The binder covers a patch of a bacterial riboflavin kinase formed by two helical stretches and the loops beside them, where hydrophobic side chains lie among charged residues and exposed backbone. It is a nanobody of 112 residues, numbered sequentially along the chain rather than by an antibody scheme.

Target sequence: MLYNISGKVIKGDGYGRKIGFPTVNLARDFSKEKEFPPDGVYAGTALLDSVEYRAGIVIGPLDKVEAHLIGYAGDAYGKEVTLQIKKFIRDYKKFNTEQELIIQIKKDMELC

Starting nanobody: EVQLVESGGGLVQAGGSLRLSCVASGIKLSDFVVAWYRQPPGNERDWVATINPFGKFYADSVKGRFTVSRDNAKNTLYLQMNSLEPEDTATYYCWDILRDIWGQGTLVTVSS

This is the structural model for those sequences.
Amino acid sequence: MLYNISGKVIKGDGYGRKIGFPTVNLARDFSKEKEFPPDGVYAGTALLDSVEYRAGIVIGPLDKVEAHLIGYAGDAYGKEVTLQIKKFIRDYKKFNTEQELIIQIKKDMELC
Amino acid sequence: EVQLVESGGGLVQAGGSLRLSCVASGIKLSDFVVAWYRQPPGNERDWVATINPFGKFYADSVKGRFTVSRDNAKNTLYLQMNSLEPEDTATYYCWDILRDIWGQGTLVTVSS
């Protein structure tokens, strides 16, 4: 386990649902984090309602923490999620098109 | 040649139902991300529903009334629309997101 991040799920813009890869977005409290992962895409796990899911985790600019919980299709808004970041997949990258983003997400999920 | 062809649109009274079809040719609809969008007259395209291996996802305005489904044997995506309202009047498009292929659209008109 490389890092551990906990937080409440905040309301996002719903973009992930539109492209078929919904994410939970975490409200971040830097005062509780002793070590901070660099920006990047990671594989790990998410604990939600006492259930552990495999997860793809994005640490992005503007303090963004997003996770796709594999197999979870519910509404996590306002719930507490604990992420265990286990493996670095790649650097964070900004994409110009949705197609480029989705192609990369598919590759990332194969490594989770 | 790769094509998506929507059908099943028409005129229906409020409270009625329609089922839209999107038939793919030249490709197989796979477990990739496939979505329905709609464009109301004089407005931009709005997201309606998305289906992928993780589940089915809906815009809040249609949740509980619309159901997306897929029949791989017929290479067809469906949108079942129940309890239709005049605000559902739009041209409906299917979109294979990964290939960036849109259908030509089918017009749905809901009269009050």

At the start, the binder's CDR2 and nearby framework meet the target's R17 to P22, and CDR2 also reaches I70. CDR1 touches the target's I19, F21 and K106, while CDR3 lies along the helix bearing Q99, I102 and I103.

Every structure here, and every gain, loss or tie, is a computational estimate rather than a measurement. Each trial alters the running best, initially the starting nanobody, and is compared with it.

## Trial 1: Position 100

What happens when the binder's CDR3 takes the change D100E?

Result: Predicted affinity is lower. D100 rests against the target's Q99 and hydrogen-bonds to it, whereas the variant cannot be placed reliably on the target. Glutamate keeps the charge but holds it one carbon farther out, which may be a poor fit beside Q99.

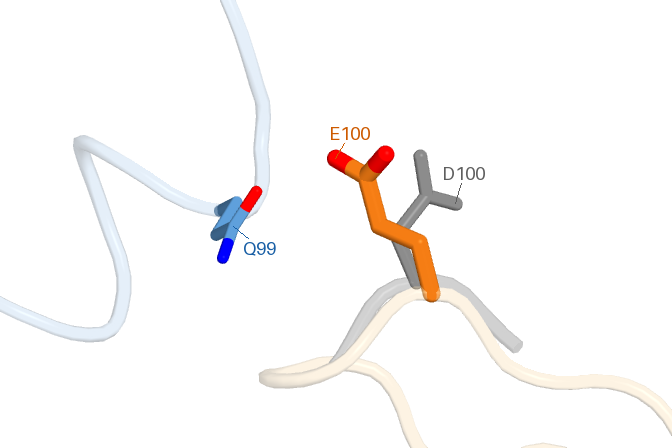
D100E is shown beside the target's Q99, with the old side chain gray, the new one orange and target residues blue. Dashes in these pictures mark polar contacts in a single prediction; the text goes by what most predictions agree on, which may be fewer bonds.

## Trial 2: Position 57

How does the binder fare with F57L, in CDR2?

Result: The variant is inferior by the score. F57 lies across the target's R17, G20 and P22, and with leucine no dependable binding pose emerges. A flat ring probably covers this stretch of glycine and proline better than a branched side chain does.

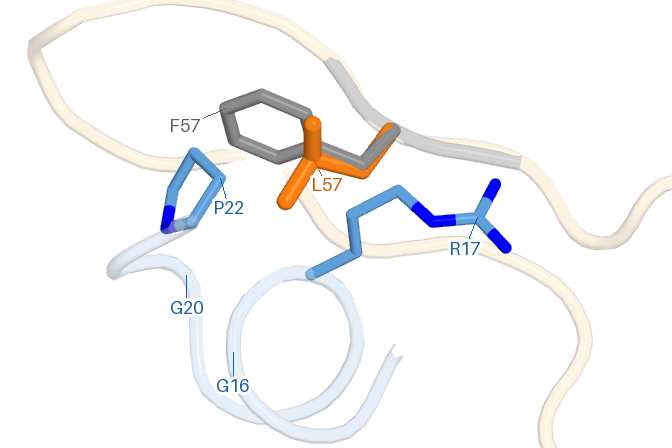
F57L, laid onto the earlier design's pose, is shown with the target's G16, R17, G20 and P22.

## Trial 3: Positions 54 and 100

What follows from pairing F54Y in CDR2 with D100N in CDR3?

Result: Predicted affinity is higher, and both changes enter the running best. Tyrosine keeps phenylalanine's contacts with the target's F21 and I70 while adding a hydroxyl. Asparagine, a neutral residue of aspartate's size, stays against the target's Q99 but loses the hydrogen bond. These contacts do not explain the gain, and neither change can be credited alone.

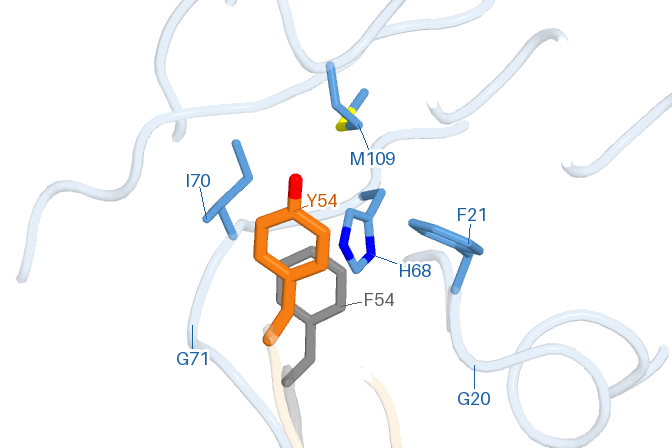
F54Y is shown among target residues including F21, H68 and I70.

## Trial 4: Positions 52, 56 and 58

How does CDR2 respond to N52D, K56L and Y58F together?

Result: Predicted affinity is much lower, and the variant's placement is uncertain. In the running best, N52 hydrogen-bonds to the backbone of the target's G20, Y58 bonds through its own backbone to the target's R17, and K56 has no lasting contact. Aspartate cannot donate a hydrogen bond as asparagine can, so N52D is a plausible cause, though it is not isolated.

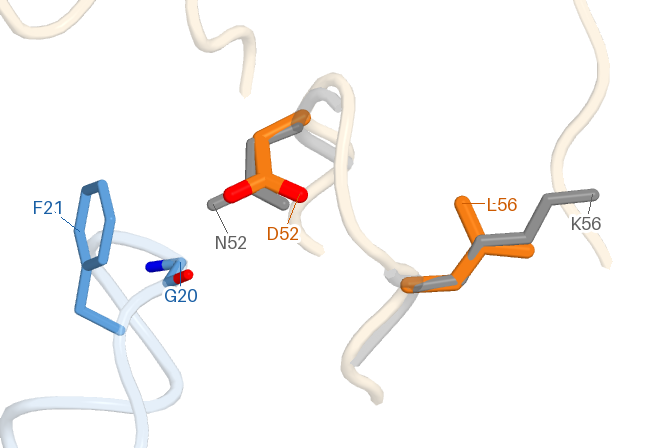
N52D and K56L, laid onto the earlier design's pose, are shown with the target's G20 and F21.

## Trial 5: Position 28

What does K28T, in CDR1, do to the design?

Result: The two designs are about level by the score, so K28 stays. Neither lysine nor threonine touches the target consistently, which probably explains why removing a charge matters so little. Elsewhere, the binder's N100 loses contact with the target's Q99 at no evident cost.

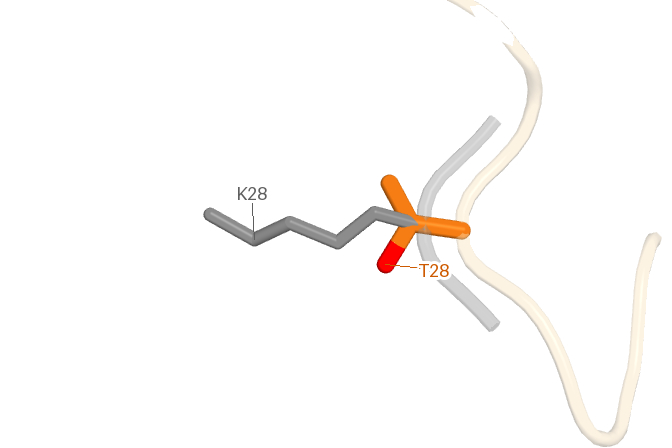
K28T is shown, with no target residue close enough to be drawn.

## Trial 6: Positions 55, 56 and 99

What comes of G55A and K56A in CDR2, along with R99K in CDR3?

Result: This design is far superior by the score and becomes the running best, with all three changes. None of the old residues holds a steady contact. Now A55 sits against the target's G71 and A56 grazes its A73, while K99 remains unengaged. The binder's T50 also gains contact with the target's I19 and G20, as V33 loses I19. A closer fit of CDR2 may account for the gain, but the contributions cannot be separated.

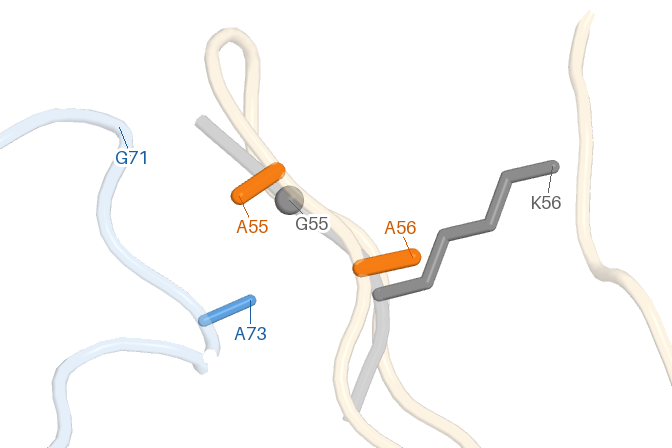
G55A and K56A are shown with the target's G71 and A73.

## Trial 7: Position 55

Where does A55V, in CDR2, take the design?

Result: Predicted affinity rises, and V55 is carried forward. Alanine reaches only the target's G71, but valine meets both G71 and A73. These small target residues leave room for a neighbor, and valine's extra methyl groups likely help fill it. Farther away, the binder's L98 gains contact with the target's K106.

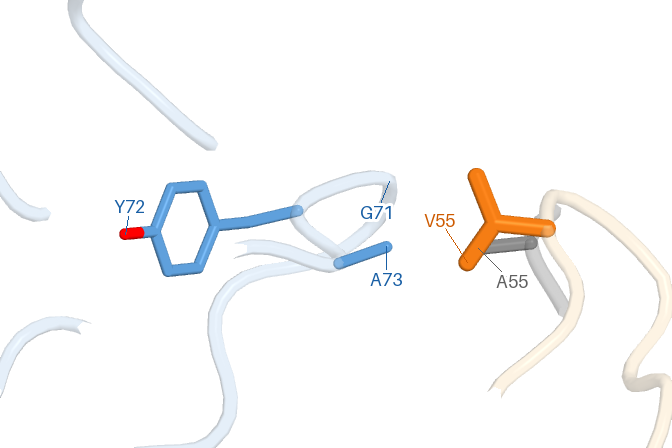
A55V is shown with the target's G71, Y72 and A73.

## Trial 8: Positions 32 and 95

What is the effect of F32E in CDR1 combined with W95N in CDR3?

Result: The pair is inferior by the score. In the running best, F32 nestles among the target's F21, I102, I105 and K106, whereas glutamate only brushes K106. W95 lightly touches the target's E98 and Q99, and asparagine keeps neither contact. The binder's L98 gains a backbone hydrogen bond to Q99 but leaves K106, and N100 leaves Q99. Putting a charge in F32's largely hydrophobic site is probably costly, though W95N may contribute.

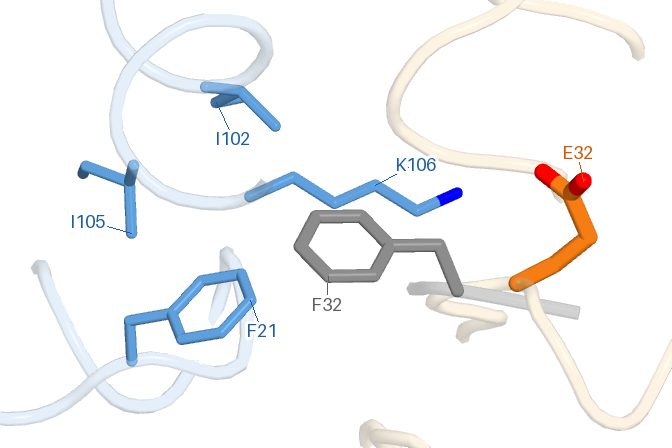
F32E is shown with the target's F21, I102, I105 and K106.

## Trial 9: Position 57

How does F57L fare in the current running best?

Result: Predicted affinity is lower, as in trial 2. This time the variant has a defined pose, and leucine touches the same target residues as phenylalanine: R17, G20, P22 and A73. Elsewhere, the binder's V33 gains I102, while F32 loses I105 and L98 loses K106. Having the same neighbors need not mean fitting equally well, and the ring probably offers them a broader face.

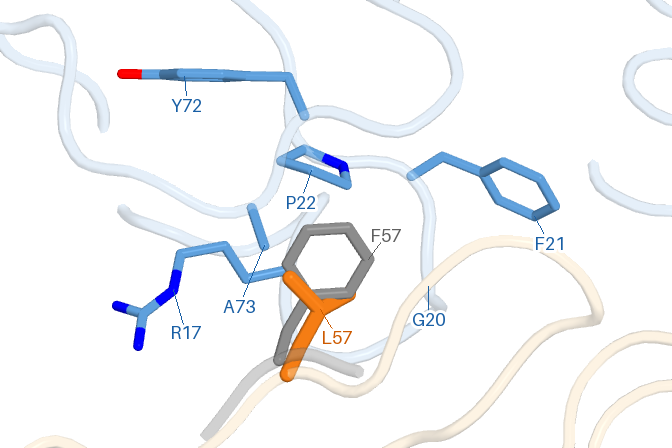
F57L is shown among target residues including R17, G20, P22 and A73.

## Trial 10: Positions 52 and 57

What do N52E and F57I do together in CDR2?

Result: The variant is far inferior by the score, with no trustworthy pose. N52's hydrogen bond to the backbone of the target's G20 is at stake, as is F57's cover over R17, G20, P22 and A73. Glutamate, like aspartate, lacks a side-chain donor, and isoleucine, like leucine, lacks a ring. Either or both could explain the loss.

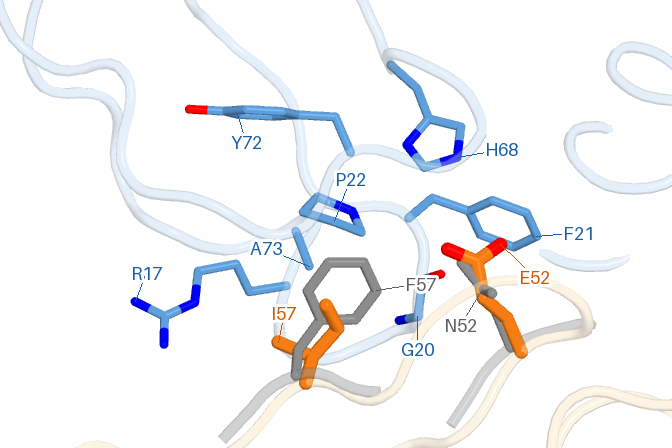
F57I and N52E are shown among target residues including R17, G20, P22 and A73.

## Trial 11: Positions 33 and 98

How does the design respond to V33I in CDR1 and L98T in CDR3?

Result: Predicted affinity falls. Isoleucine keeps valine's contact with the target's F21 and adds I19. However, L98 lies against the target's I102, I103 and K106, while threonine only skims Q99, I102 and I103. A short, polar side chain likely covers this hydrophobic helix face poorly, though the effect of each change alone is unknown.

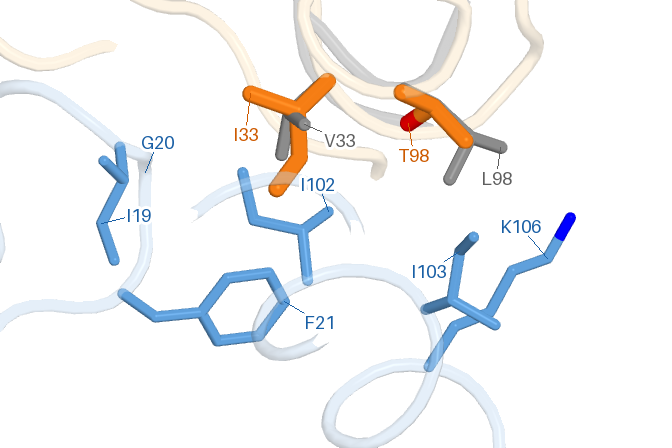
V33I and L98T are shown among target residues including I19, F21, I102, I103 and K106.

## Trial 12: Position 32

What happens with F32L alone, in CDR1?

Result: Leucine is inferior to phenylalanine by the score. It retains the target's F21 and K106 but no longer reaches I102 or I105, and the binder's L98 loses K106. Since leucine is also hydrophobic, the site appears to need the ring's size and shape as well.

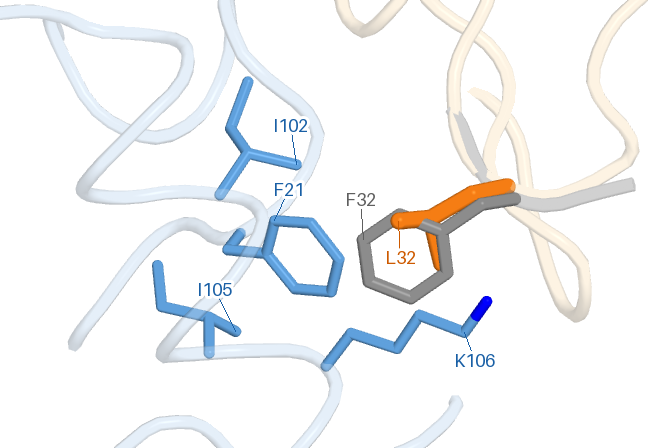
F32L is shown with the target's F21, I102, I105 and K106.

## Trial 13: Positions 54, 57 and 58

What follows when CDR2 takes Y54R, F57P and Y58R?

Result: Predicted affinity drops sharply, and the binding pose is unresolved. In the running best, Y54 leans on the target's I70, F57 spans its R17, G20, P22 and A73, and Y58's backbone bonds to R17. The changes remove three rings, constrain the backbone with proline and add positive charges near the target's own R17 and R54. Any of these could contribute.

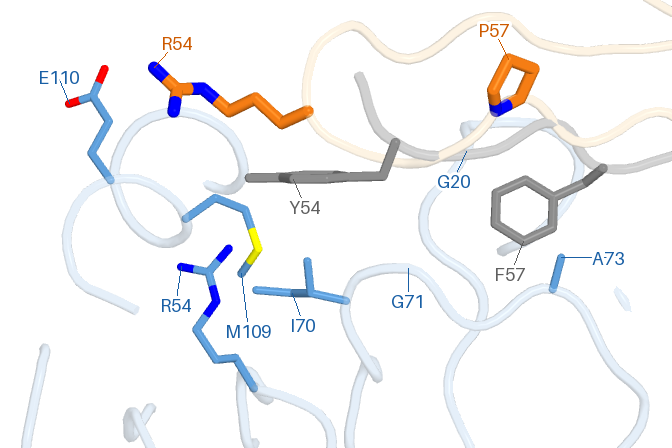
Y54R and F57P, laid onto the earlier design's pose, are shown with target residues including G20, R54, I70 and A73.

## Trial 14: Positions 54, 58 and 100

How do Y54R and Y58M in CDR2 fare alongside N100I in CDR3?

Result: By the score, the combination is far inferior, and it cannot be positioned with confidence. Arginine replaces the ring against the target's I70, methionine alters the residue whose backbone holds R17, and isoleucine puts a hydrocarbon beside the polar Q99. Y54R recurs from trial 13, so repulsion from the target's R54 is a candidate cause, but it is not tested alone.

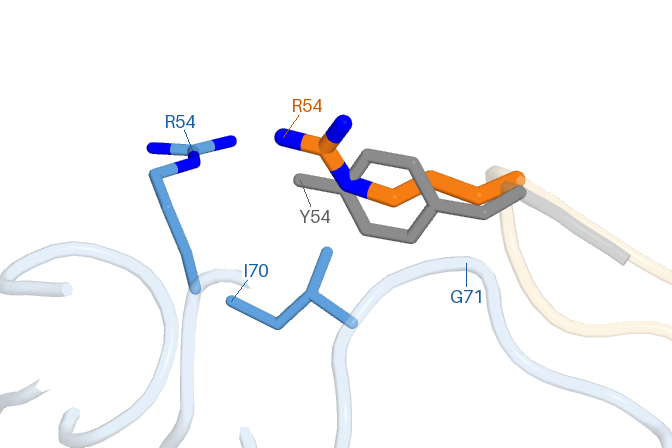
The binder's Y54R is shown with the target's R54, I70 and G71.

## Trial 15: Positions 54, 57 and 97

What results from Y54D and F57N in CDR2, with I97P in CDR3?

Result: Predicted affinity is far lower. Aspartate keeps only a faint touch on the target's I70, asparagine holds R17 and P22 but gives up G20 and A73, and the binder's V55 loses G71. Proline preserves I97's backbone hydrogen bond to the target's Q99 and its contact with I102. The loss therefore seems to lie mainly in CDR2, where small polar groups replace two rings.

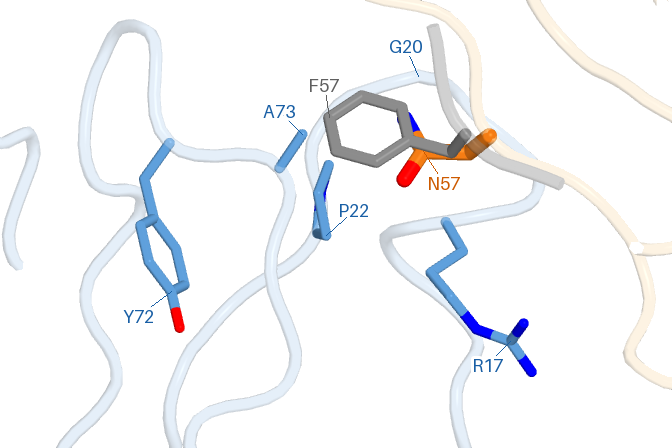
F57N is shown with the target's R17, G20, P22, Y72 and A73.

## Trial 16: Position 32

What does F32V do in CDR1?

Result: Valine is far inferior by the score. It keeps none of F32's contacts with the target's F21, I102, I105 and K106, although the binder's L98 gains a backbone hydrogen bond to Q99. Phenylalanine, leucine and valine rank in order of size, suggesting that a hydrophobic side chain here must reach far enough to fill the site.

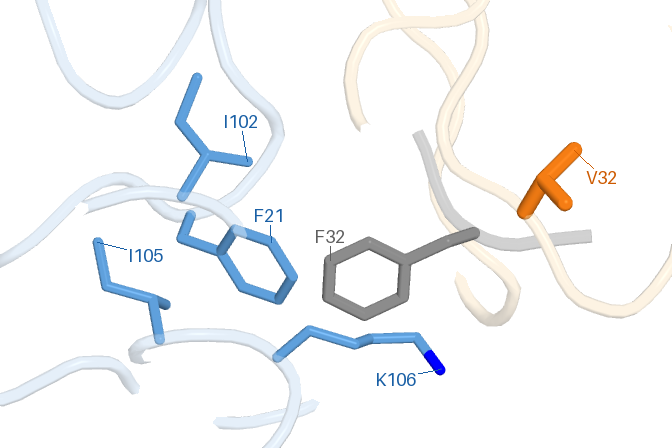
F32V is shown with the target's F21, I102, I105 and K106.

## What this target wants

The overall best is the design from trial 7, carrying F54Y, G55V, K56A, R99K and D100N. Its predicted affinity is far higher than that of the starting nanobody, and its interface is modelled with confidence.

Final nanobody: EVQLVESGGGLVQAGGSLRLSCVASGIKLSDFVVAWYRQPPGNERDWVATINPYVAFYADSVKGRFTVSRDNAKNTLYLQMNSLEPEDTATYYCWDILKNIWGQGTLVTVSS

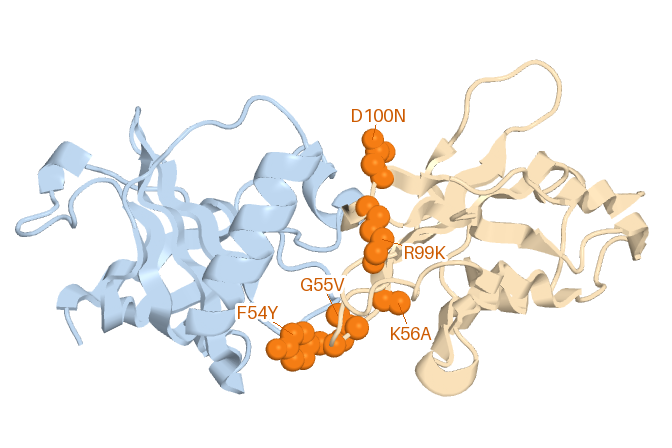
The whole final complex is shown with the target pale blue, the binder pale orange and the side chains that differ from the start as orange spheres.

Single changes give the clearest guidance. The predictions favor phenylalanine at binder position 32, among the target's F21, I102, I105 and K106, and at 57, over R17, G20, P22 and A73. At 55, they favor valine over alanine against G71 and A73.

Combined changes suggest, less firmly, an aromatic residue at 54 against the target's I70, leucine at 98 along I102, I103 and K106, and asparagine at 52 to bond with G20's backbone. A short polar residue appears to suit 100, beside Q99. The binder's W47, T50 and D60 are never varied, but in the model they hold the target's R17 and K18 through packing, a hydrogen bond and a salt bridge.

The predictions argue against smaller side chains at 32 and 57 and against glutamate at 100. More tentatively, they disfavor acids at 52, charges at 54 and a short polar residue at 98.